# Reshaping a nanobody against a PadR-family regulator

The starting design was a 116-residue nanobody, modelled against a PadR N-terminal domain-containing transcription regulator from an unclassified Candidatus Epulonipiscium. It lay across a target helix, the loop leading into it and the neighboring strands. All structures and outcomes here are model-based predictions, untested by experiment.

Target sequence: MNTQLLILQLLSKQDMYGYEMIEELKVKSGEAFDLKVGTLYPLLHKLEINGHVKSYERVTETNKVRKYYSLTPKGEKLLGIQKSDWKKYMTAVQKVLGSNIYE

Starting nanobody: EVQLVESGGGLVQAGGSLGLSCSASGLTVSDVAMGWYRQAPGKQREFVARIMVSGRTKYADTVKGRFTISRDNAKNTVYLQMNSLKPEDTAVYYCSSYRSRYDEYWGQGTLVTVSS

Predicted structure:
């Protein structure tokens, strides 16, 4: 699973805090993905240190202050690269499996 | 020029029901997180309900089971169905949109009064 690609994609549409990303990914994937906090937060830290996202504080729907994440222009470029790499990967897999795996 | 216009507020007896609408222009309600907040006299604005782009909903504990947020993408409108109303629900209700800290909008509000 390419967790980084998925998180960058979520943030390209909507600023979110960590738990929102987990819930949104679960819903959008039809329950196929169940991202854990122990995987998510180290990834967000890495992305922020590398300048792909930035964070700010905001009061949530539960009246708690939470760290929201926003995709930066550098992060948008990374998302584009990762989408291209994913497309190349899926094309290669399709060639190995044959052209009729979906019909 | 984003505009959010609430309607449907009014006076209702405790135990009654009321439906609020939020008509949007300048944005598409299915493309951004939409929400309802309320502010009672002398109190801070508080969260009521939220609907995410995915359709996922969240509610304040004080309204769970009584209020339902929904949207009609064809009419570009967000709704708040309020059932089993209590005097404590008396407030000005605001529609909001939130994409990012620089892309957040609020309506002017609609007053809901719940009499005992």
């Amino acid at each position: 699973m390419n967790t980084q690609l998925l998180i960058l994609q979520l943030l390209s549409k909507q600023d979110m805090y960590g738990y929102e990303m987990i819930e949104e990914l679960k819903v959008k994937s039809g329950e196929a993905f169940d991202l854990k906090v122990g995987t998510l937060y180290p990834l967000l830290h890495k992305l922020e240190i590398n300048g792909h996202v930035k964070s700010y504080e905001r009061v949530t729907e539960t009246n708690k202050v939470r760290k929201y994440y926003s995709l930066t222009p550098k992060g948008e470029k990374l998302l584009g690269i990762q989408k291209s790499d994913w497309k190349k990967y899926m094309t290669a897999v399709q060639k190995v499996l044959g052209s009729n795996i979906y019909e | 020029e984003v505009q959010l216009v609430e309607s449907g507020g009014g006076l209702v007896q405790a135990g009654g029901s009321l439906g609020l609408s939020c008509s949007a222009s300048g944005l598409t309600v299915s493309d951004v997180a939409m929400g309802w907040y309320r502010q009672a006299p002398g109190k801070q604005r508080e969260f009521v309900a939220r609907i995410m782009v995915s359709g996922r909903t969240k509610y304040a504990d004080t309204v769970k089971g009584r209020f339902t947020i929904s949207r009609d993408n064809a009419k570009n409108t967000v709704y708040l169905q309020m059932n089993s109303l209590k005097p404590e629900d008396t407030a000005v209700y605001y529609c909001s949109s939130y994409r990012s800290r620089y892309d957040e909008y609020w309506g002017q509000g609609t007053l809901v009064t719940v009499s005992s």

Numbering runs sequentially along each chain, not by an antibody scheme. The binder's CDR2 loop faced an acidic patch, where R50, R56 and K58 formed salt bridges with the target's E20, E24 and E61. CDR3 ran from the target's K13–D15 stretch to its strand residues Y56, R58 and Y68. Each swap was made on the best design so far.

## CDR1 and the target's loop

A33V enlarged a binder alanine whose backbone hydrogen-bonded to the target's Q14. Taken on its own, the swap appeared to strongly disfavor predicted binding. The nanobody could no longer be placed reliably, perhaps because a branched side chain crowded that close approach.

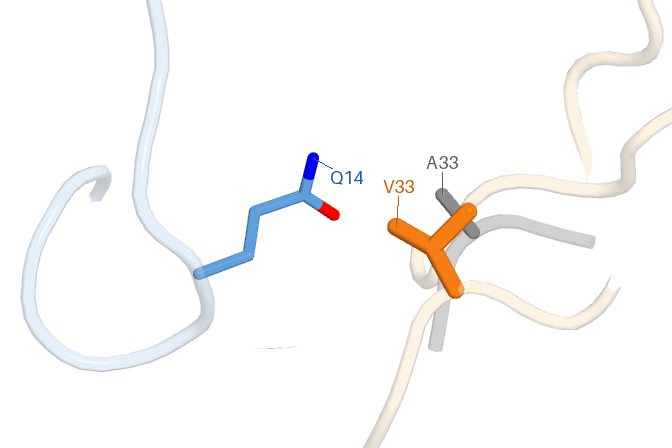
The A33V swap beside the target's Q14, with the old side chain in gray, the new one in orange and the target in blue. The close-ups each come from a single predicted structure, whose polar contacts are dashed; the discussion ignores those that don't recur across predictions.

A33P put proline at the same Q14 contact. Predicted affinity for the target worsened sharply, again with no dependable pose. Proline restricts the backbone and lacks an amide hydrogen, but the result with valine suggests that extra bulk alone may be trouble here.

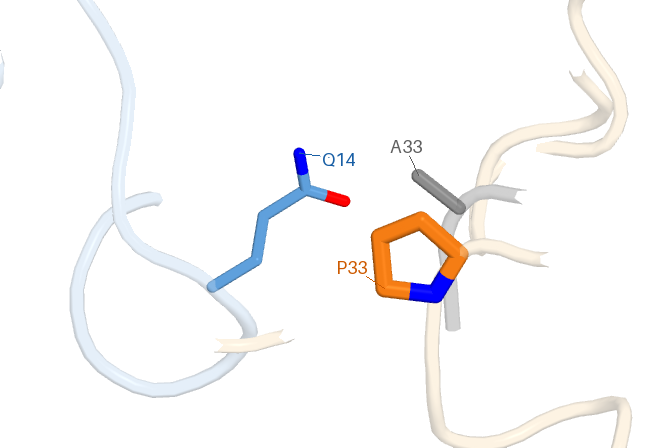
A33P beside the target's Q14.

## Salt bridges around the strands

E104S replaced the binder glutamate that paired with the target's R58. With it applied, binding was predicted to be reduced. Serine made no lasting contact, presumably lacking both the reach and the charge to engage the arginine.

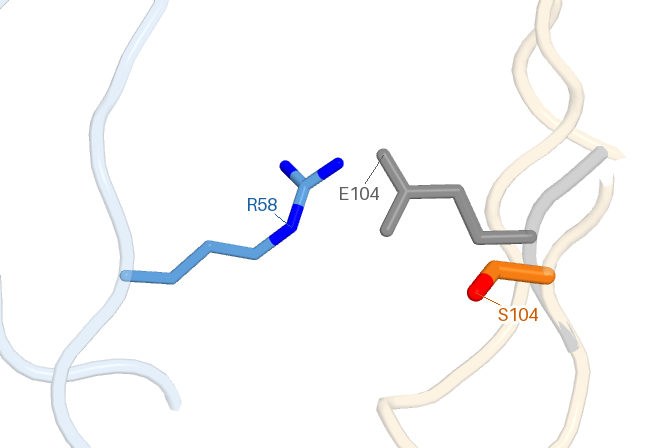
E104S with the target's R58.

K58P changed a binder lysine that lay against the target's E61 and formed a salt bridge with it. With proline there, the modelled complex seemed about as tightly bound, and the swap was not kept. Proline still rested against E61, suggesting that this salt bridge was dispensable.

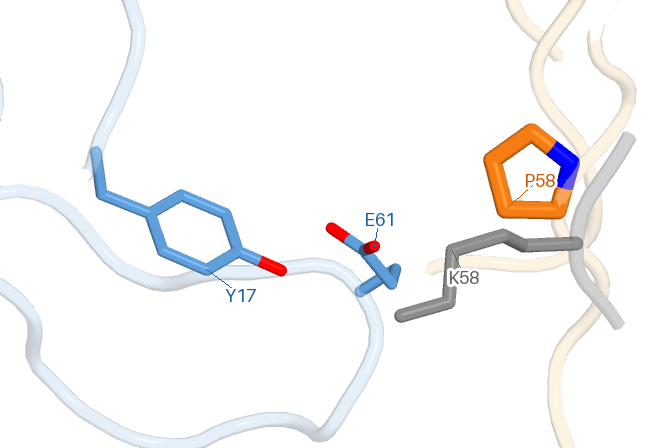
K58P with the target's Y17 and E61.

## CDR3 against a target tyrosine

R101P replaced a binder arginine that leaned on the target's Y56, hydrogen-bonded to it through the backbone and sat near the target's similarly charged K54. In this variant, the binder's predicted hold was much weaker. No clear pose emerged, and either lost packing or a constrained backbone could have been responsible.

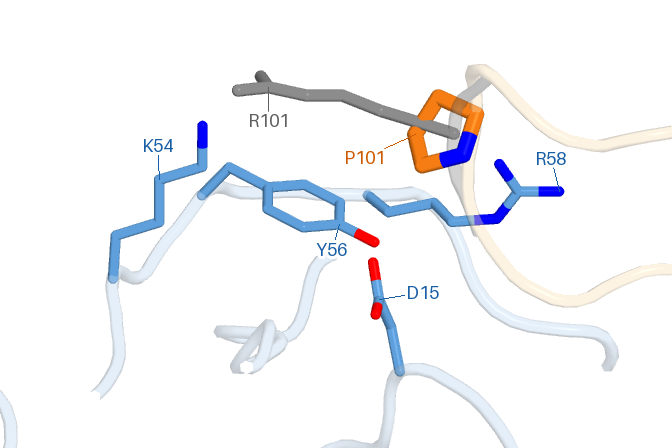
R101P among the target's D15, K54, Y56 and R58.

R101S gave the same Y56-facing position a small polar side chain. By itself, it appeared to weigh heavily against binding in the model, and the pose was uncertain. Serine leaves the backbone flexible, so the likelier shared cause was losing arginine's long side chain against the ring. Removing the charge near K54 apparently did not compensate.

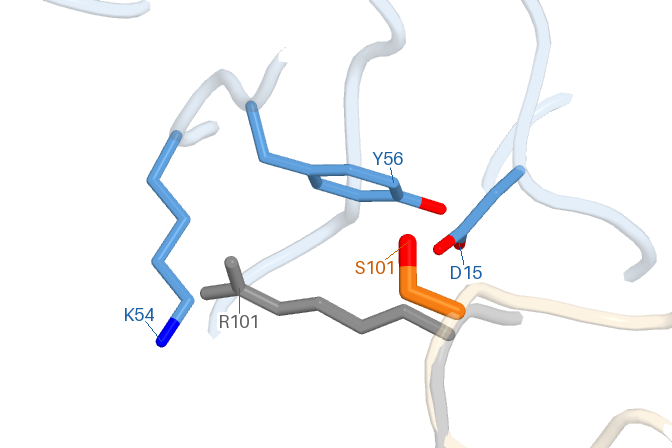
R101S laid onto the earlier design's pose, with the target's D15, K54 and Y56.

## CDR2 along the helix

S54I altered a binder serine that hydrogen-bonded to the target's E24 and nestled against its K28. Computed affinity fell steeply, and the design had no trustworthy placement. Isoleucine probably put greasy bulk where the carboxylate had found a hydroxyl partner.

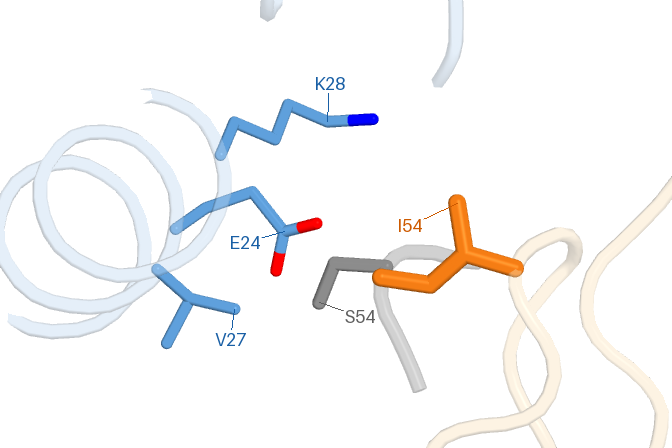
S54I with the target's E24, V27 and K28.

S54N offered E24 and K28 an amide instead. With this swap applied, binding was expected to be reduced, and the pose remained unresolved. Asparagine can donate hydrogen bonds, which may explain the milder loss, but the position seemed to need serine's small size too.

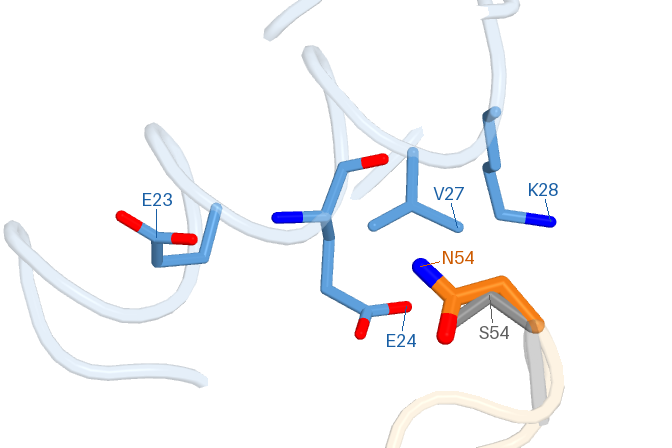
S54N laid onto the earlier design's pose, with the target's E23, E24, V27 and K28.

## CDR3's charged neighbors

E104H returned to the binder's salt bridge with the target's R58. With histidine, the modelled complex seemed more loosely bound, and its contacts could not be assigned. Neither histidine nor serine supplies a negative charge, which points to the ion pair as the useful feature.

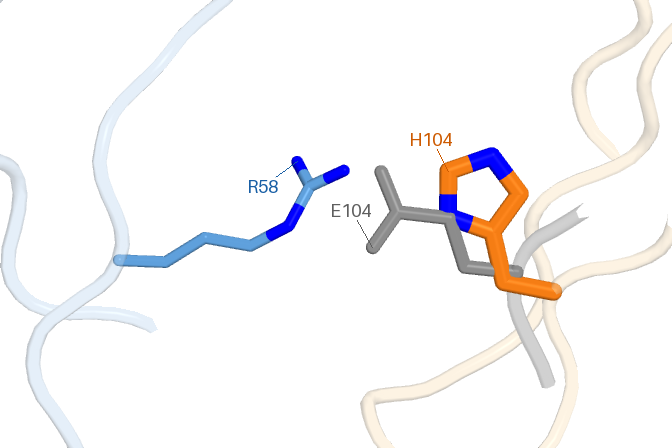
E104H with the target's R58.

S100Q lengthened a binder serine that sat against the target's D15. In this variant, the predicted hold was weaker. The pose was too uncertain to show why, though glutamine may have been too long for the space.

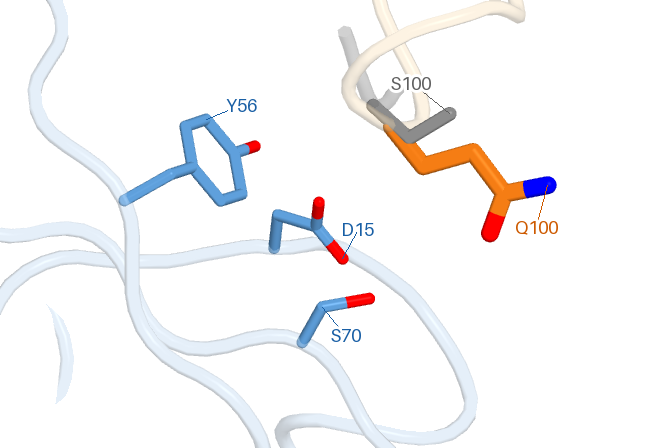
S100Q with the target's D15, Y56 and S70.

## Across the strands

K58H, still made on the starting design, replaced the binder lysine paired with the target's E61. Taken alone, it appeared to favor predicted binding, and this became the best design so far. Histidine had no persistent target contact, so the contacts do not explain the gain. As with proline, the salt bridge seemed unnecessary.

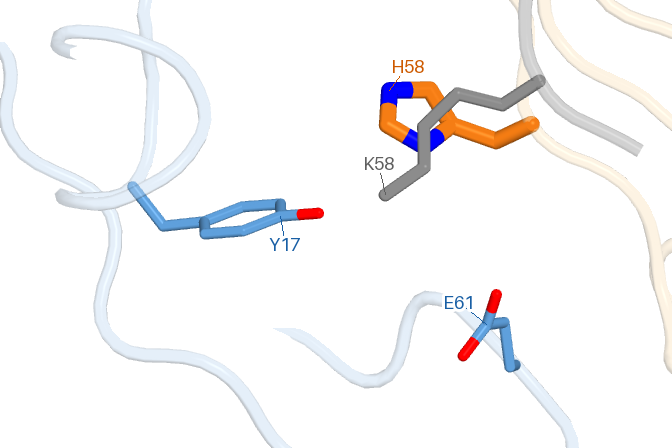
K58H with the target's Y17 and E61.

Y98P, added to K58H, replaced a binder tyrosine that hydrogen-bonded to the target's Y56 and R58, lay against R58 and Y68, and bonded to Q14 through its backbone. Predicted affinity dropped sharply, leaving no convincing pose. Proline offers neither the broad aromatic face nor the hydroxyl, so several interactions were probably lost at once.

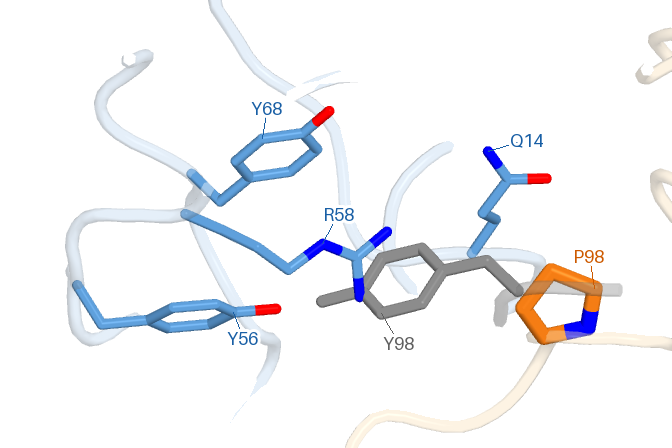
Y98P among the target's Q14, Y56, R58 and Y68.

## Around the target's Q14

V53L extended a binder valine that only grazed the target's Q14, E24 and K28. With it applied, predicted binding was greatly enhanced, and the swap was carried forward with K58H. Leucine settled against Q14, its extra reach plausibly closing a gap that valine had left open.

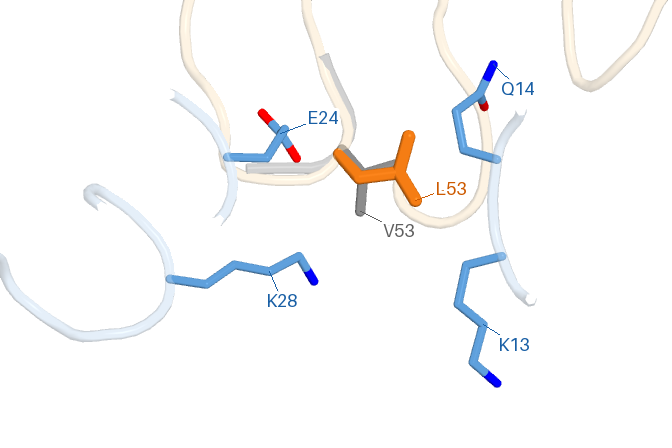
V53L with the target's K13, Q14, E24 and K28.

R99W changed a binder arginine that hydrogen-bonded to the backbone of the target's K13, while its own backbone bonded to Q14 and D15. With tryptophan, the modelled complex seemed far more loosely bound, and no reliable arrangement was found. The rigid ring may have both lost the K13 bond and disturbed the backbone pairing.

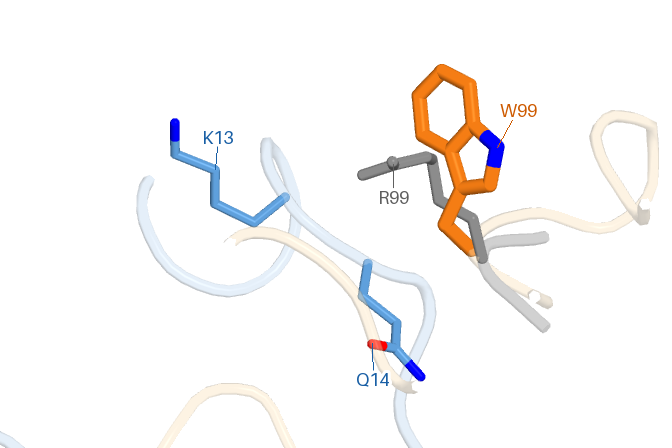
R99W with the target's K13 and Q14.

## The helix's acidic face

R56W replaced a binder arginine that, in the best design so far, lay against the target's E23 and formed a salt bridge with it. In this variant, the binder's predicted hold was stronger, and the swap joined K58H and V53L. Tryptophan spread across the target's E20 and E23. Elsewhere, the binder's S54 gained packing against E24, and its R50 came near the target's like-charged R58. Glutamates have nonpolar stems, and covering them may have been worth more than the ion pair.

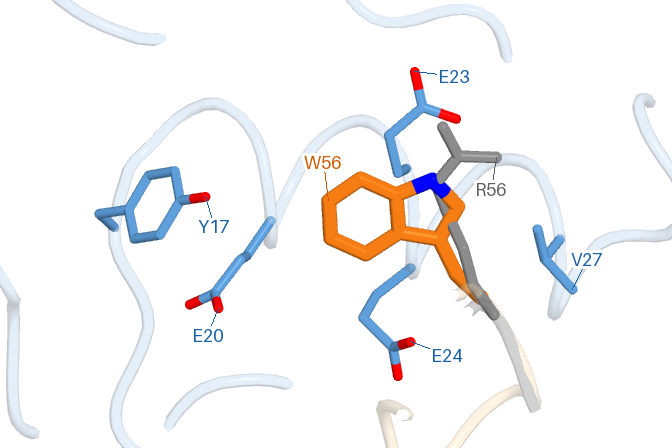
R56W with the target's Y17, E20, E23, E24 and V27.

G55Y added a large ring at a binder glycine that just brushed the target's E24. This swap appeared to disfavor predicted binding and was dropped. Tyrosine found no stable partner on the target, and may have cost the loop a backbone shape that glycine adopts easily.

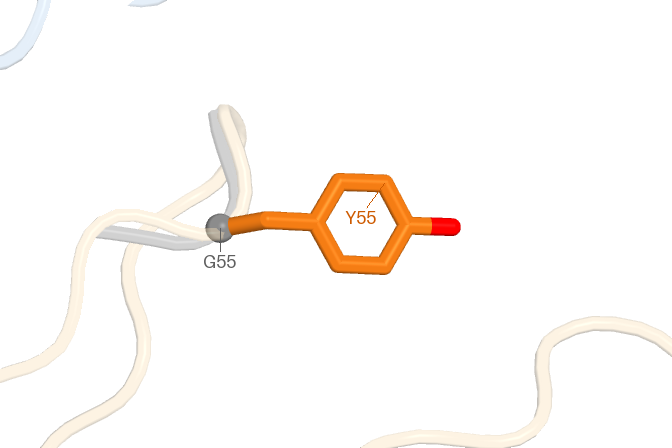
G55Y, with no target residue close enough to be drawn.

## What this target wants

The best design overall combined V53L, R56W and K58H. It was predicted to bind far better than the start, with a confidently modelled interface in which the binder's H58 now hydrogen-bonded to the target's E61.

Final nanobody: EVQLVESGGGLVQAGGSLGLSCSASGLTVSDVAMGWYRQAPGKQREFVARIMLSGWTHYADTVKGRFTISRDNAKNTVYLQMNSLKPEDTAVYYCSSYRSRYDEYWGQGTLVTVSS

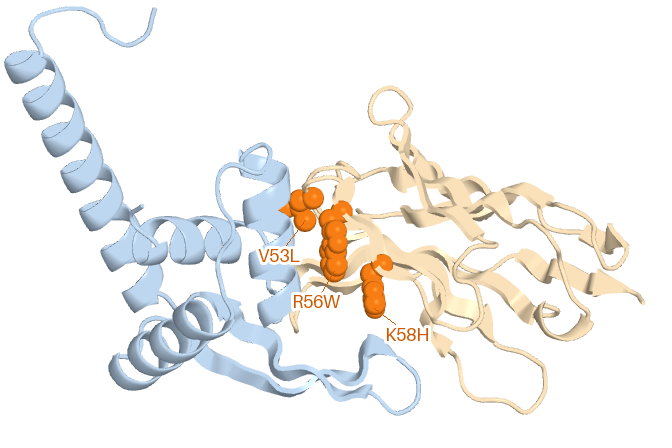
The whole final complex, with the target in pale blue, the binder in pale orange and the side chains that differ from the start as orange spheres.

The predictions favor preserving the binder's CDR3 anchors: aromatic Y98 on the strands, R99 bonded along the target's K13–D15 stretch, long R101 against the target's Y56, and acidic E104 opposite its R58. They also favor keeping the binder's A33, S54, G55 and S100 small, with the S54 hydroxyl available to the target's E24.

In CDR2, they favor leucine at 53 to reach the target's Q14, tryptophan at 56 to cover its E20 and E23, and histidine at 58, for less obvious reasons. An acidic surface, in these models, did not need a positive partner at every position. They argue against adding bulk at the small positions, putting proline at 33, 98 or 101, and giving up the negative charge at 104.